# Side-chain replacements in a minibinder against 7,8-dihydroneopterin aldolase

Target, 7,8-dihydroneopterin aldolase: MFHTQSDVVFIKGLKVEAVIGVFDWERAITQPLLIDIALETDISRAAVSDDVSDALSYKEVCDDVSVWCQAIQAKLLEHLAGQISDKLFAKYDCQKITLSIAKPTAIAQADAVGVQITRYAPASTNEPATKDVTKEVNDSQADDA

Starting minibinder, the first parent: SIEELLLRLMRQPRVSAPEIIELLEAFLRLIRESDDDNEQSIRNLEALLEELKQNPDEDEGRDFLYFIYNIFKYKGFFRPFARRQ

Predicted structure:
């Protein structure tokens, strides 16, 4: 709580070919996306141990984000960015994500247009397994009252 | 060539439905001749072409023109077009 962590694992210029946009031709073929990702995370364990298993893998992040962009096939960059951010928080232990997604082919007069979001880890991720348990409103099996 | 078609259409204030169809057919020809695996894109574009032939729509013609132009610009196709091996 009183600890402030500002260390960042980052990716800059990740290139992904994905379906993005609302026009019929945008649904038909892939476009290049340029993605910058900054994950605020505690790197102190890896910094001391020099053990790759203690580090947040930027390679895995790149692979995951690429697969997710290609699978989501979003219409809006805002939606894609939100989805990628949610998936990153679900898989990686990080406190804050800054994510930029740009379309270099969208506007002839510009090198790229895009969105940038900043998101913070959800507070409910600290809940013990009771989150699922309170769901026990009979959804999954144990059901709340 | 598709480059000549793009440049001609870009000088026009409007793009007609037949011209959009012509551009899409030229783009499909280029993709089919590519060594890349484009099977899904080809099927998607063929479906789009068939829809446009049945229901011509000019409202998005310039947006489609710029979409194709920007892909070509980004991928470097407007420099001397590399011959396929």
């Amino acid at each position: 709580m009183f600890h402030t962590q500002s260390d960042v694992v980052f990716i800059k210029g990740l290139k992904v070919e994905a379906v993005i946009g609302v026009f019929d031709w945008e649904r038909a073929i892939t476009q290049p996306l340029l993605i910058d990702i900054a994950l605020e995370t505690d790197i102190s364990r890896a910094a001391v141990s020099d053990d790759v298993s203690d580090a947040l893998s930027y390679k895995e992040v790149c692979d995951d984000v690429s697969v997710w962009c290609q699978a989501i096939q979003a219409k809006l960059l805002e939606h894609l960015a939100g989805q990628i951010s949610d998936k990153l928080f679900a898989k990686y232990d990080c406190q804050k994500i800054t994510l930029s997604i740009a379309k270099p082919t969208a506007i002839a007069q510009a090198d790229a247009v895009g969105v940038q979001i900043t998101r913070y880890a959800p507070a409910s991720t600290n809940e013990p397994a009771t989150k699922d348990v309170t769901k026990e409103v009979n959804d999954s099996q144990a059901d709340d009252a | 060539s598709i480059e000549e078609l793009l440049l001609r259409l870009m000088r026009q204030p409007r793009v007609s439905a037949p011209e959009i169809i012509e551009l899409l057919e030229a783009f499909l020809r280029l993709i089919r001749e590519s060594d890349d695996d484009n099977e899904q894109s080809i099927r998607n574009l063929e479906a789009l072409l068939e829809e446009l032939k049945q229901n011509p729509d000019e409202d998005e013609g310039r947006d489609f023109l710029y979409f194709i132009y920007n892909i070509f610009k980004y991928k470097g196709f407007f420099r001397p077009f590399a011959r396929r091996q």

The structures and the effects on binding described here are all computed, and no experiment has yet tested any of them.

## p.Phe67His/p.Ile71Val

With p.Phe67His/p.Ile71Val, the binder may well bind the target less avidly than the parent. Both positions lie on the fourth helix. In the parent, Phe67 packed against the target's Trp25, Ile29 and Gln31, while Ile71 only grazed Ile29 and Thr105. The altered design had no dependable predicted pose, so its contacts cannot explain the loss or assign it to either replacement. The parent was kept.

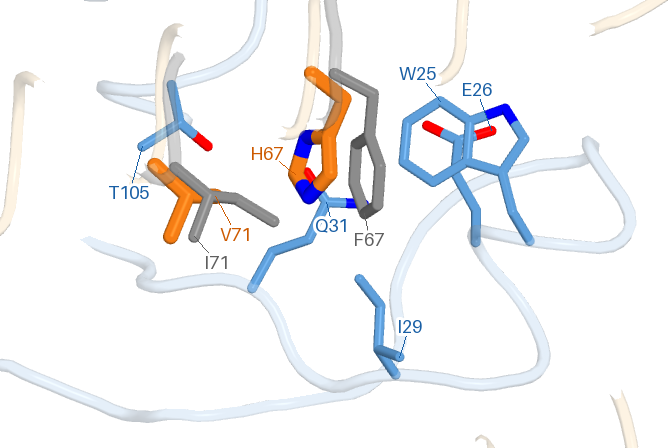
The p.Phe67His/p.Ile71Val replacements near the target's Trp25, Ile29, Gln31 and Thr105, with old side chains in gray, new ones in orange and target residues in blue. Here and below, any dashes link polar atoms that lie close in one sampled model; the text goes by what most predictions agree on, which may be fewer bonds.

## p.Asn44Asp/p.Asn70His

It seems that the p.Asn44Asp/p.Asn70His variant binds the target less strongly than the parent. Asn44, on the third helix, used its side chain to hydrogen-bond the backbone of the target's Ala28. Asn70, on the fourth, did the same at Thr105. Neither new side chain could be placed reliably. Exchanging two neutral amides that paired with target backbone is a plausible cause, though the two effects cannot be separated. The parent stayed in place.

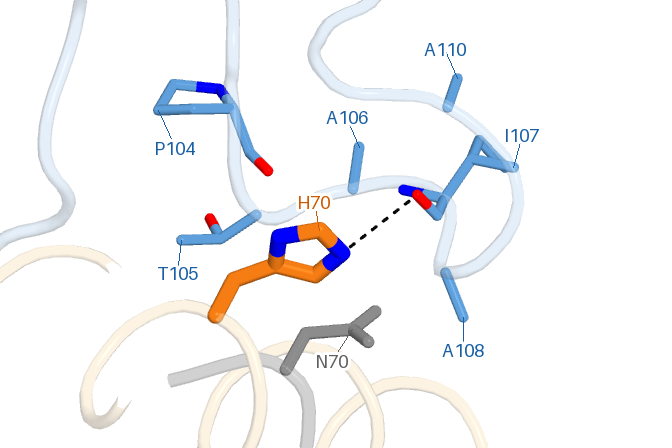
The p.Asn70His replacement near the target's Pro104, Thr105 and Ala108.

## p.Ser41Ile/p.Asp63Trp

Change: p.Ser41Ile/p.Asp63Trp. Predicted effect on the binder's hold on the target: looser. Ser41, on the third helix, had made only slight contact with the target's Ala28 and Ile29, whereas Asp63, on the fourth, packed against Trp25. The model gave no trustworthy arrangement for the new side chains. Tryptophan is far larger than aspartate and may have been hard to fit at position 63, but p.Ser41Ile could also have contributed. The parent was unchanged.

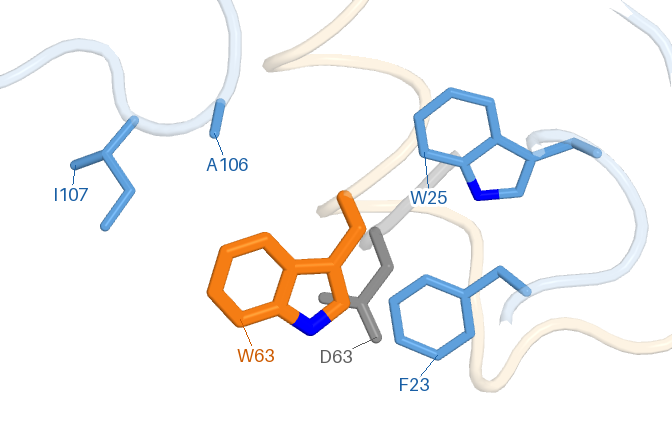
The p.Asp63Trp replacement near the target's Phe23 and Trp25.

## p.Glu51His/p.Glu60Lys

It is binding to the target that was assessed for the p.Glu51His/p.Glu60Lys variant, and it was predicted to bind more strongly than the parent. Glu51, on the third helix, had no lasting contact, but His51 packed against the target's Trp25. Glu60, on the fourth, had packed against Phe23 and Trp25; Lys60 kept only a light touch on Phe23. Elsewhere, Gln40 gained a hydrogen bond to Thr30, and the side chain of Asn44 exchanged the backbone of Ala28 for that of Thr30. Asn44 also now packed on Ile29, while Phe27 lost its contact there. Removing two negative charges near the target's acidic Asp24 may have helped. Both replacements were carried forward in the new parent.

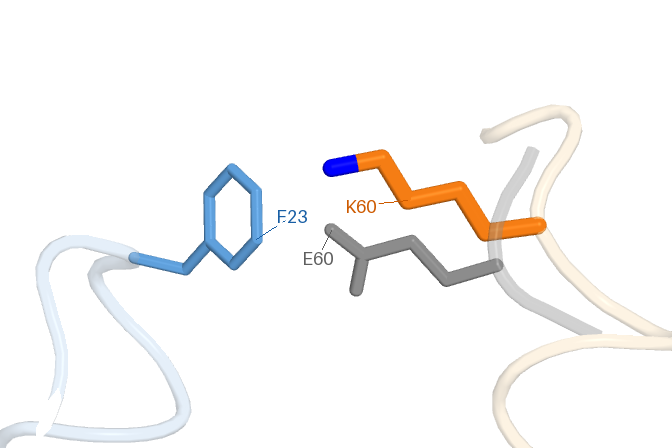
The p.Glu60Lys replacement near the target's Phe23, with the old binder laid onto the new pose.

## p.Phe67Trp/p.Asn70Trp/p.Lys75Arg

With p.Phe67Trp/p.Asn70Trp/p.Lys75Arg, the binder may well bind the target less avidly than the parent. All three positions are on the fourth helix. Phe67 covered the target's Trp25, Ile29 and Gln31, Asn70 packed on Thr105, and Lys75 formed a salt bridge with Glu17. The predicted pose of the triple variant was too uncertain to show what replaced these contacts. Arginine preserves the positive charge, so the bulk of two added tryptophans is the likelier problem, though this remains an inference. The parent was retained.

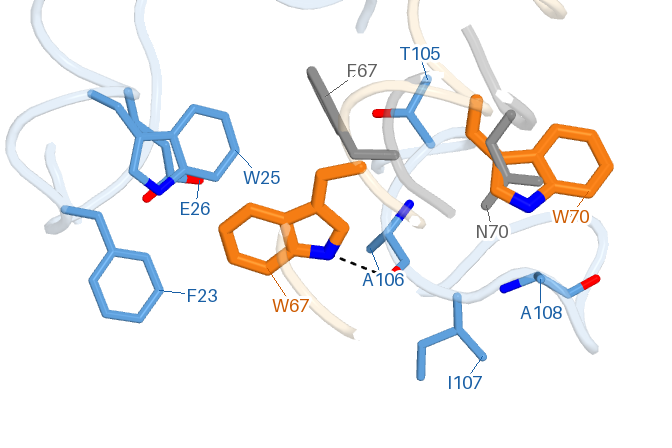
The p.Phe67Trp/p.Asn70Trp replacements near the target's Trp25, Thr105 and Ala108.

## p.Leu48Ile/p.Phe64Leu/p.Lys75Tyr

It seems that the p.Leu48Ile/p.Phe64Leu/p.Lys75Tyr variant binds the target less strongly than the parent. Leu48, on the third helix, and Phe64, on the fourth, both packed against the target's Trp25, and Lys75 paired with Glu17. No firm placement emerged for the replacements. Tyrosine carries no positive charge to offer Glu17, which may account for part of the loss; the contributions of the other two are unknown. The parent remained as it was.

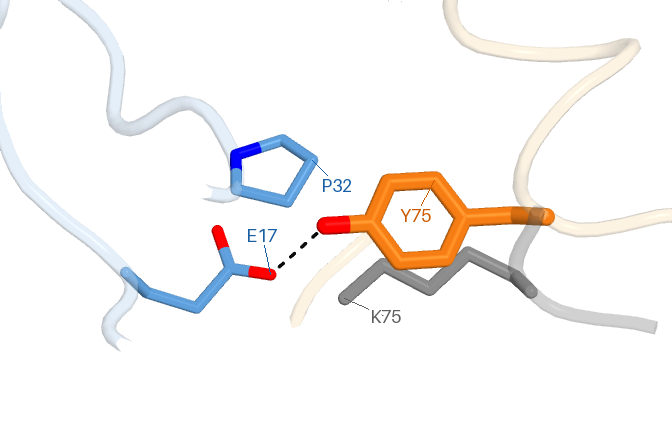
The p.Lys75Tyr replacement near the target's Glu17 and Pro32.

## p.Asn44Gln/p.Tyr74Thr

Change: p.Asn44Gln/p.Tyr74Thr. Predicted effect on the binder's hold on the target: much looser. Asn44 packed on the target's Ile29 and Thr30 and hydrogen-bonded Thr30, including its backbone. Tyr74, on the fourth helix, lay against Pro32, Leu34, Pro104 and Thr105. After replacement, the model could not settle how the binder sat. Threonine lacks the aromatic ring that spanned those four residues, a likely handicap, but the longer glutamine may have done harm as well. The parent was not replaced.

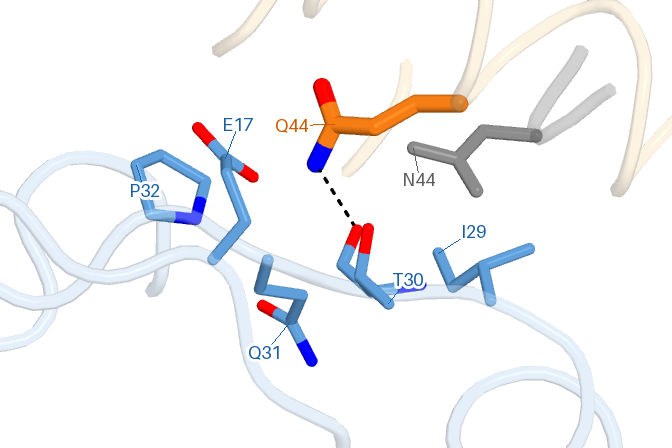
The p.Asn44Gln replacement near the target's Ile29, Thr30 and Gln31.

## p.Phe64Ile/p.Phe67His

It is binding to the target that was assessed for the p.Phe64Ile/p.Phe67His variant, and it was predicted to bind more strongly than the parent. Ile64 still packed on the target's Trp25, and His67 kept all of Phe67's partners: Trp25, Ile29 and Gln31. Lys60 gained packing on Phe23, while Tyr74 lost Leu34. These small shifts do not explain the gain. p.Phe67His had accompanied a weaker prediction when paired with p.Ile71Val in the starting design, so its value appears to depend on its surroundings. Ile64 and His67 joined His51 and Lys60 in the new parent.

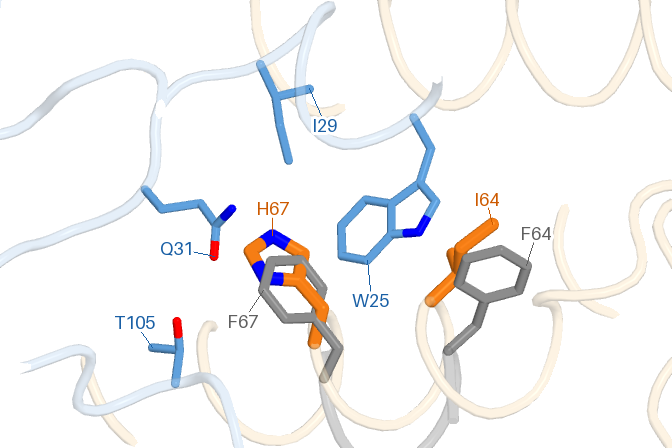
The p.Phe64Ile/p.Phe67His replacements near the target's Trp25, Ile29, Gln31 and Thr105.

## p.Asn44Asp/p.Ile64Tyr

With p.Asn44Asp/p.Ile64Tyr, the binder may well bind the target far less avidly than the parent. Asn44 held the target's Thr30 through hydrogen bonds and packed on Ile29 and Thr30; Ile64 packed on Trp25. The variant's own contacts could not be read with confidence. Aspartate brings a negative charge to a site near the target's Glu17, which is one possible cause, but the bulkier Tyr64 cannot be excluded. The parent was kept.

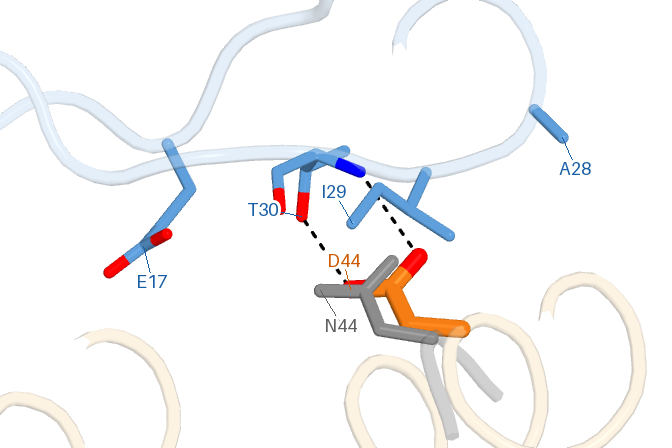
The p.Asn44Asp replacement near the target's Glu17, Ile29 and Thr30.

## p.Asn44Leu/p.Leu48Glu/p.Lys75Met

It seems that the p.Asn44Leu/p.Leu48Glu/p.Lys75Met variant binds the target far less strongly than the parent. Three different kinds of contact were at stake: the hydrogen bonds of Asn44 to the target's Thr30, the packing of Leu48 on Trp25, and the salt bridge of Lys75 with Glu17. The replacements had no reliable modelled position. Each was poorly matched in polarity or charge to the contact it succeeded, a reasonable explanation for the large loss, though not one that ranks the three. The parent stood.

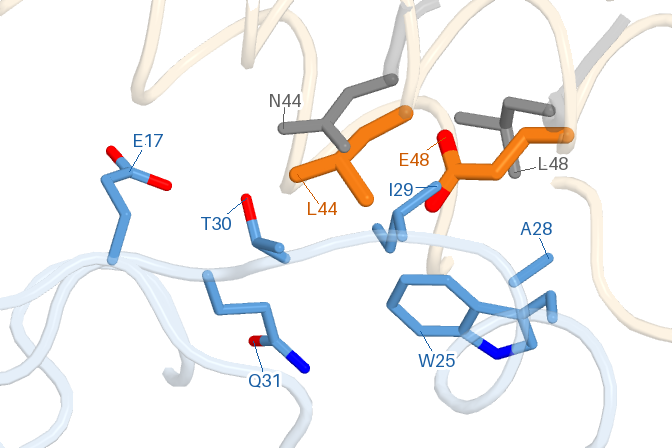
The p.Asn44Leu/p.Leu48Glu replacements near the target's Trp25, Ile29 and Thr30, with the variant laid onto the earlier design's pose.

## p.Leu48Asp/p.Tyr66Leu/p.Asn70Asp

Change: p.Leu48Asp/p.Tyr66Leu/p.Asn70Asp. Predicted effect on the binder's hold on the target: much looser. Leu48 had packed on the target's Trp25 and Tyr66 on Ala108, while the side chain of Asn70 hydrogen-bonded the backbone of Thr105 and packed on Thr105 and Ala108. What followed is unclear, because the new pose was not dependable. A charged aspartate is a poor substitute for leucine against tryptophan and probably contributed; the other two shares are unresolved. The parent was unchanged.

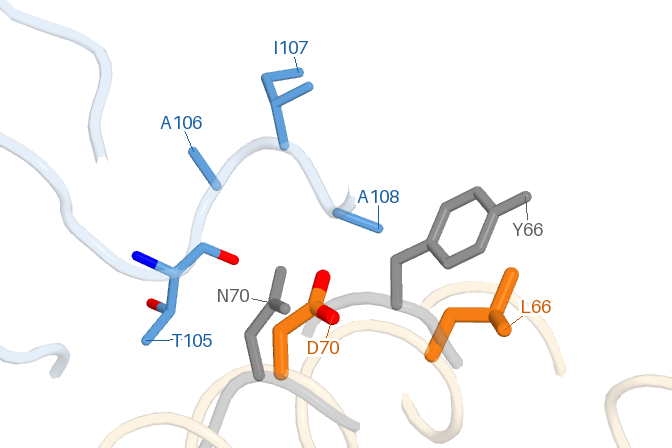
The p.Asn70Asp/p.Tyr66Leu replacements near the target's Thr105 and Ala108.

## p.Ala47Leu/p.Ile64Ser

It is binding to the target that was assessed for the p.Ala47Leu/p.Ile64Ser variant, and it was predicted to bind far less strongly than the parent. Ala47, on the third helix, sat at the margin of contact with the target's Ala28 and Ile29, and Ile64 packed on Trp25. The altered interface could not be modelled with confidence. Serine is smaller and more polar than isoleucine, so weaker cover of Trp25 is a sensible inference, although the larger Leu47 may also have interfered. The parent was retained.

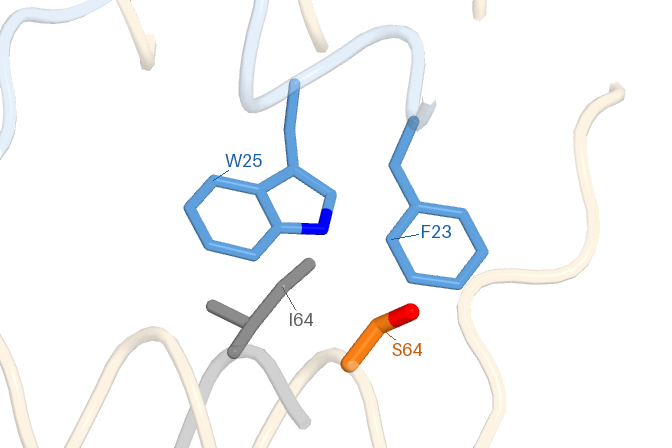
The p.Ile64Ser replacement near the target's Phe23 and Trp25.

## p.Glu39Ala/p.Ile71Val

With p.Glu39Ala/p.Ile71Val, the binder may well bind the target just as before. Position 39, on the third helix, had no lasting contact with the target under either residue. At position 71, Ile71 had packed on the target's Pro32 and Thr105, and the slightly smaller Val71 kept only Thr105. The lost contact with Pro32 therefore seems to have mattered little. Neither replacement was carried forward at this point.

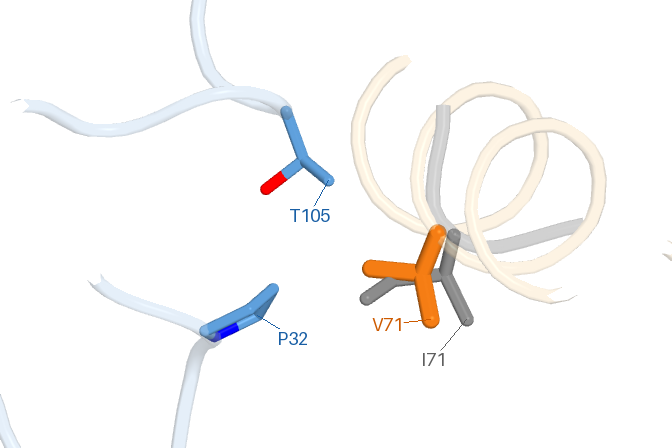
The p.Ile71Val replacement near the target's Pro32 and Thr105.

## p.His51Leu/p.Ile71Val/p.Lys73Glu

It seems that the p.His51Leu/p.Ile71Val/p.Lys73Glu variant binds the target more strongly than the parent. Leu51 kept His51's packing on the target's Trp25 but gave up Asp24. Val71 again retained Thr105 without Pro32, and position 73, on the fourth helix, touched nothing before or after. Meanwhile, Lys60 left Phe23 and formed a salt bridge with Asp24, and Asn44 lost its packing on Thr30. The new pairing of opposite charges may underlie the gain, but no single replacement can be credited. All three entered the new parent.

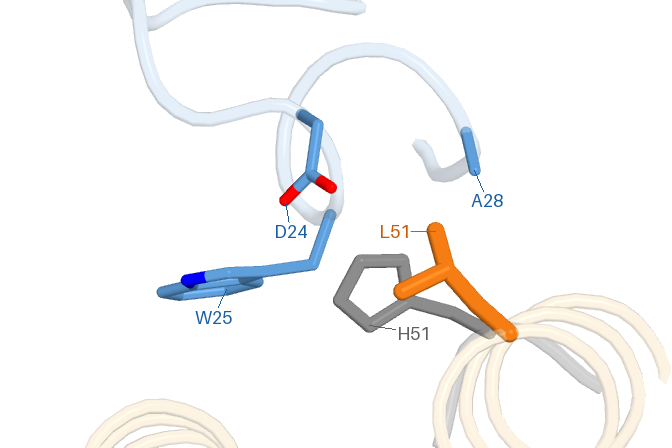
The p.His51Leu replacement near the target's Asp24, Trp25 and Ala28.

## p.Lys60Val/p.Val71Lys/p.Tyr74Val

Change: p.Lys60Val/p.Val71Lys/p.Tyr74Val. Predicted effect on the binder's hold on the target: looser. Val60 lost the salt bridge with the target's Asp24 and merely brushed Trp25. Lys71 still packed on Thr105, but Val74 lost all of Tyr74's contacts with Pro32, Pro104 and Thr105. His67 also let go of Gln31, and Lys75 of Glu17. New packing by Gln40 on Thr30 and Ala47 on Ala28 did not make up the difference. Losing a charge and an aromatic ring together is the likely reason. The parent was kept.

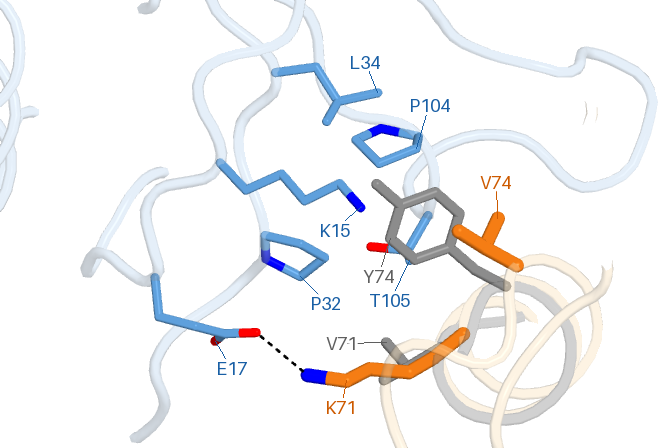
The p.Tyr74Val/p.Val71Lys replacements near the target's Glu17, Pro32, Pro104 and Thr105.

## p.Tyr69Arg/p.Pro80Ile

It is binding to the target that was assessed for the p.Tyr69Arg/p.Pro80Ile variant, and it was predicted to bind about as strongly as the parent. Tyr69, on the fourth helix, and Pro80, in a loop, had no lasting contact with the target. Arg69 reached Ala108 only marginally, Ile80 reached nothing, and Gln40 gained packing on Thr30. Changes so far from the main contacts would be expected to matter little. The parent remained in place.

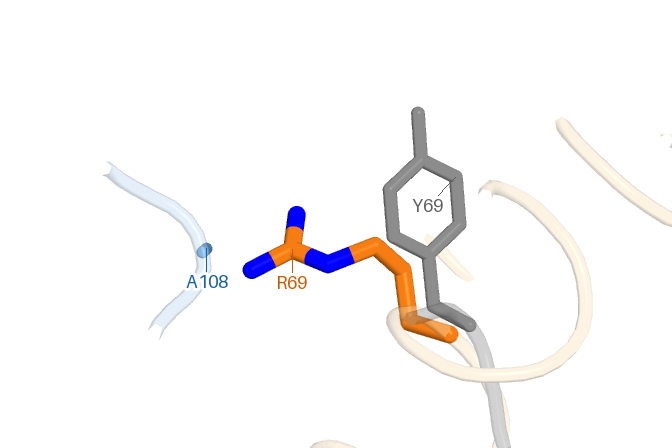
The p.Tyr69Arg replacement near the target's Ala108.

## p.His67Glu/p.Val71Arg

With p.His67Glu/p.Val71Arg, the binder may well bind the target far less avidly than the parent. Glu67 kept the target's Trp25 and gained a hydrogen bond to Thr105, but lost Ile29 and Gln31. Arg71 exchanged its packing on Thr105 for a salt bridge with Glu17 and a hydrogen bond to the backbone of Thr30. Gln40 gained packing on Thr30, yet Leu48 came away from Trp25. The new polar contacts apparently did not repay the lost packing. The parent was not replaced.

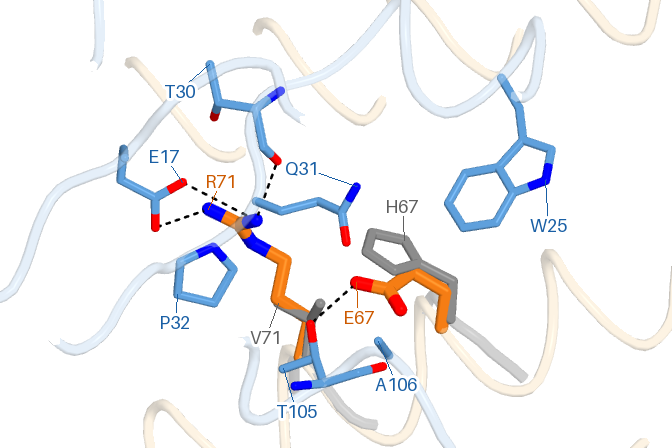
The p.His67Glu/p.Val71Arg replacements near the target's Glu17, Trp25, Thr30, Gln31 and Thr105.

## p.Asn44Lys/p.His67Trp

It seems that the p.Asn44Lys/p.His67Trp variant binds the target far less strongly than the parent. Trp67 still packed on the target's Trp25, Ile29 and Gln31 and added hydrogen bonds to Gln31 and Thr105. Lys44 kept Ile29 and the bond to the backbone of Thr30, and gained a salt bridge with Glu17. However, Lys75 lost its own salt bridge with Glu17, and Gln40 its hydrogen bond to Thr30. One charge pair thus replaced another, but the contacts do not account for so large a loss. The parent was retained.

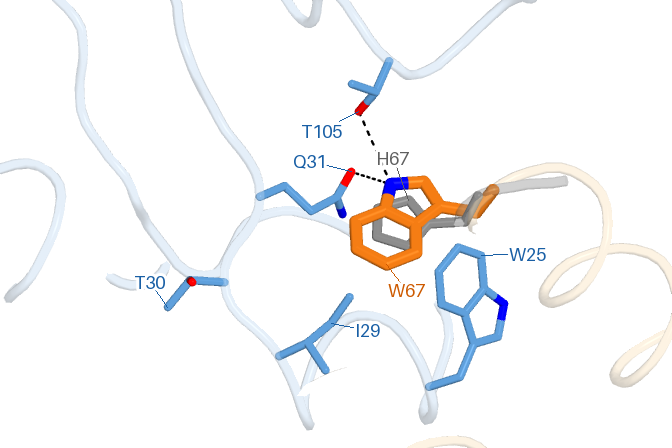
The p.His67Trp replacement near the target's Trp25, Ile29, Gln31 and Thr105.

## The best design

The best design was the parent that emerged from p.His51Leu/p.Ile71Val/p.Lys73Glu. Relative to the starting minibinder it carried p.Glu51Leu/p.Glu60Lys/p.Phe64Ile/p.Phe67His/p.Ile71Val/p.Lys73Glu, and it was predicted to bind far more strongly.

Best design: SIEELLLRLMRQPRVSAPEIIELLEAFLRLIRESDDDNEQSIRNLEALLELLKQNPDEDKGRDILYHIYNVFEYKGFFRPFARRQ

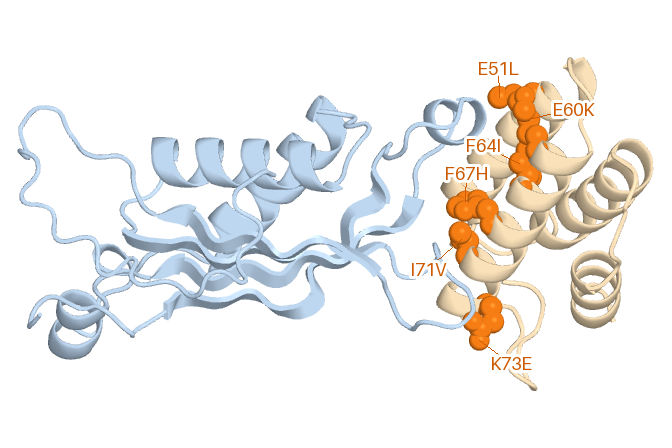
The whole final complex, with the target in pale blue, the binder in pale orange and the side chains that differ from the start as orange spheres.

## What this target wants from a binder

The predictions favored a nonpolar cluster around the target's Trp25 and Ile29. Leucine served at positions 48 and 51, and isoleucine at 64; designs with acidic residues at 48, or serine or tyrosine at 64, fared much worse, always alongside other changes. Position 67 favored histidine in the final setting, but not in every setting, and designs with glutamate or tryptophan there were weaker.

Asparagine was favored at positions 44 and 70, where its side chain bonded the backbone of Thr30 and Thr105, respectively. Every design that replaced either one lost predicted strength, though never through that change alone. Tyr74 is best kept as an aromatic residue against Pro32, Pro104 and Thr105, since the designs with threonine or valine there were weaker.

Lysine suited positions 60 and 75, opposite the target's acidic Asp24 and Glu17. Extra charge was no remedy elsewhere: new salt bridges from positions 44 and 71 came with large predicted losses. Small valine was sufficient at 71, and positions 39, 69 and 80, which lay away from the main contacts, appeared tolerant of the changes tried. The predictions therefore favor preserving the asparagines, the tyrosine and the two lysines, keeping the cover over Trp25 nonpolar, and avoiding acidic or oversized side chains within that contact surface.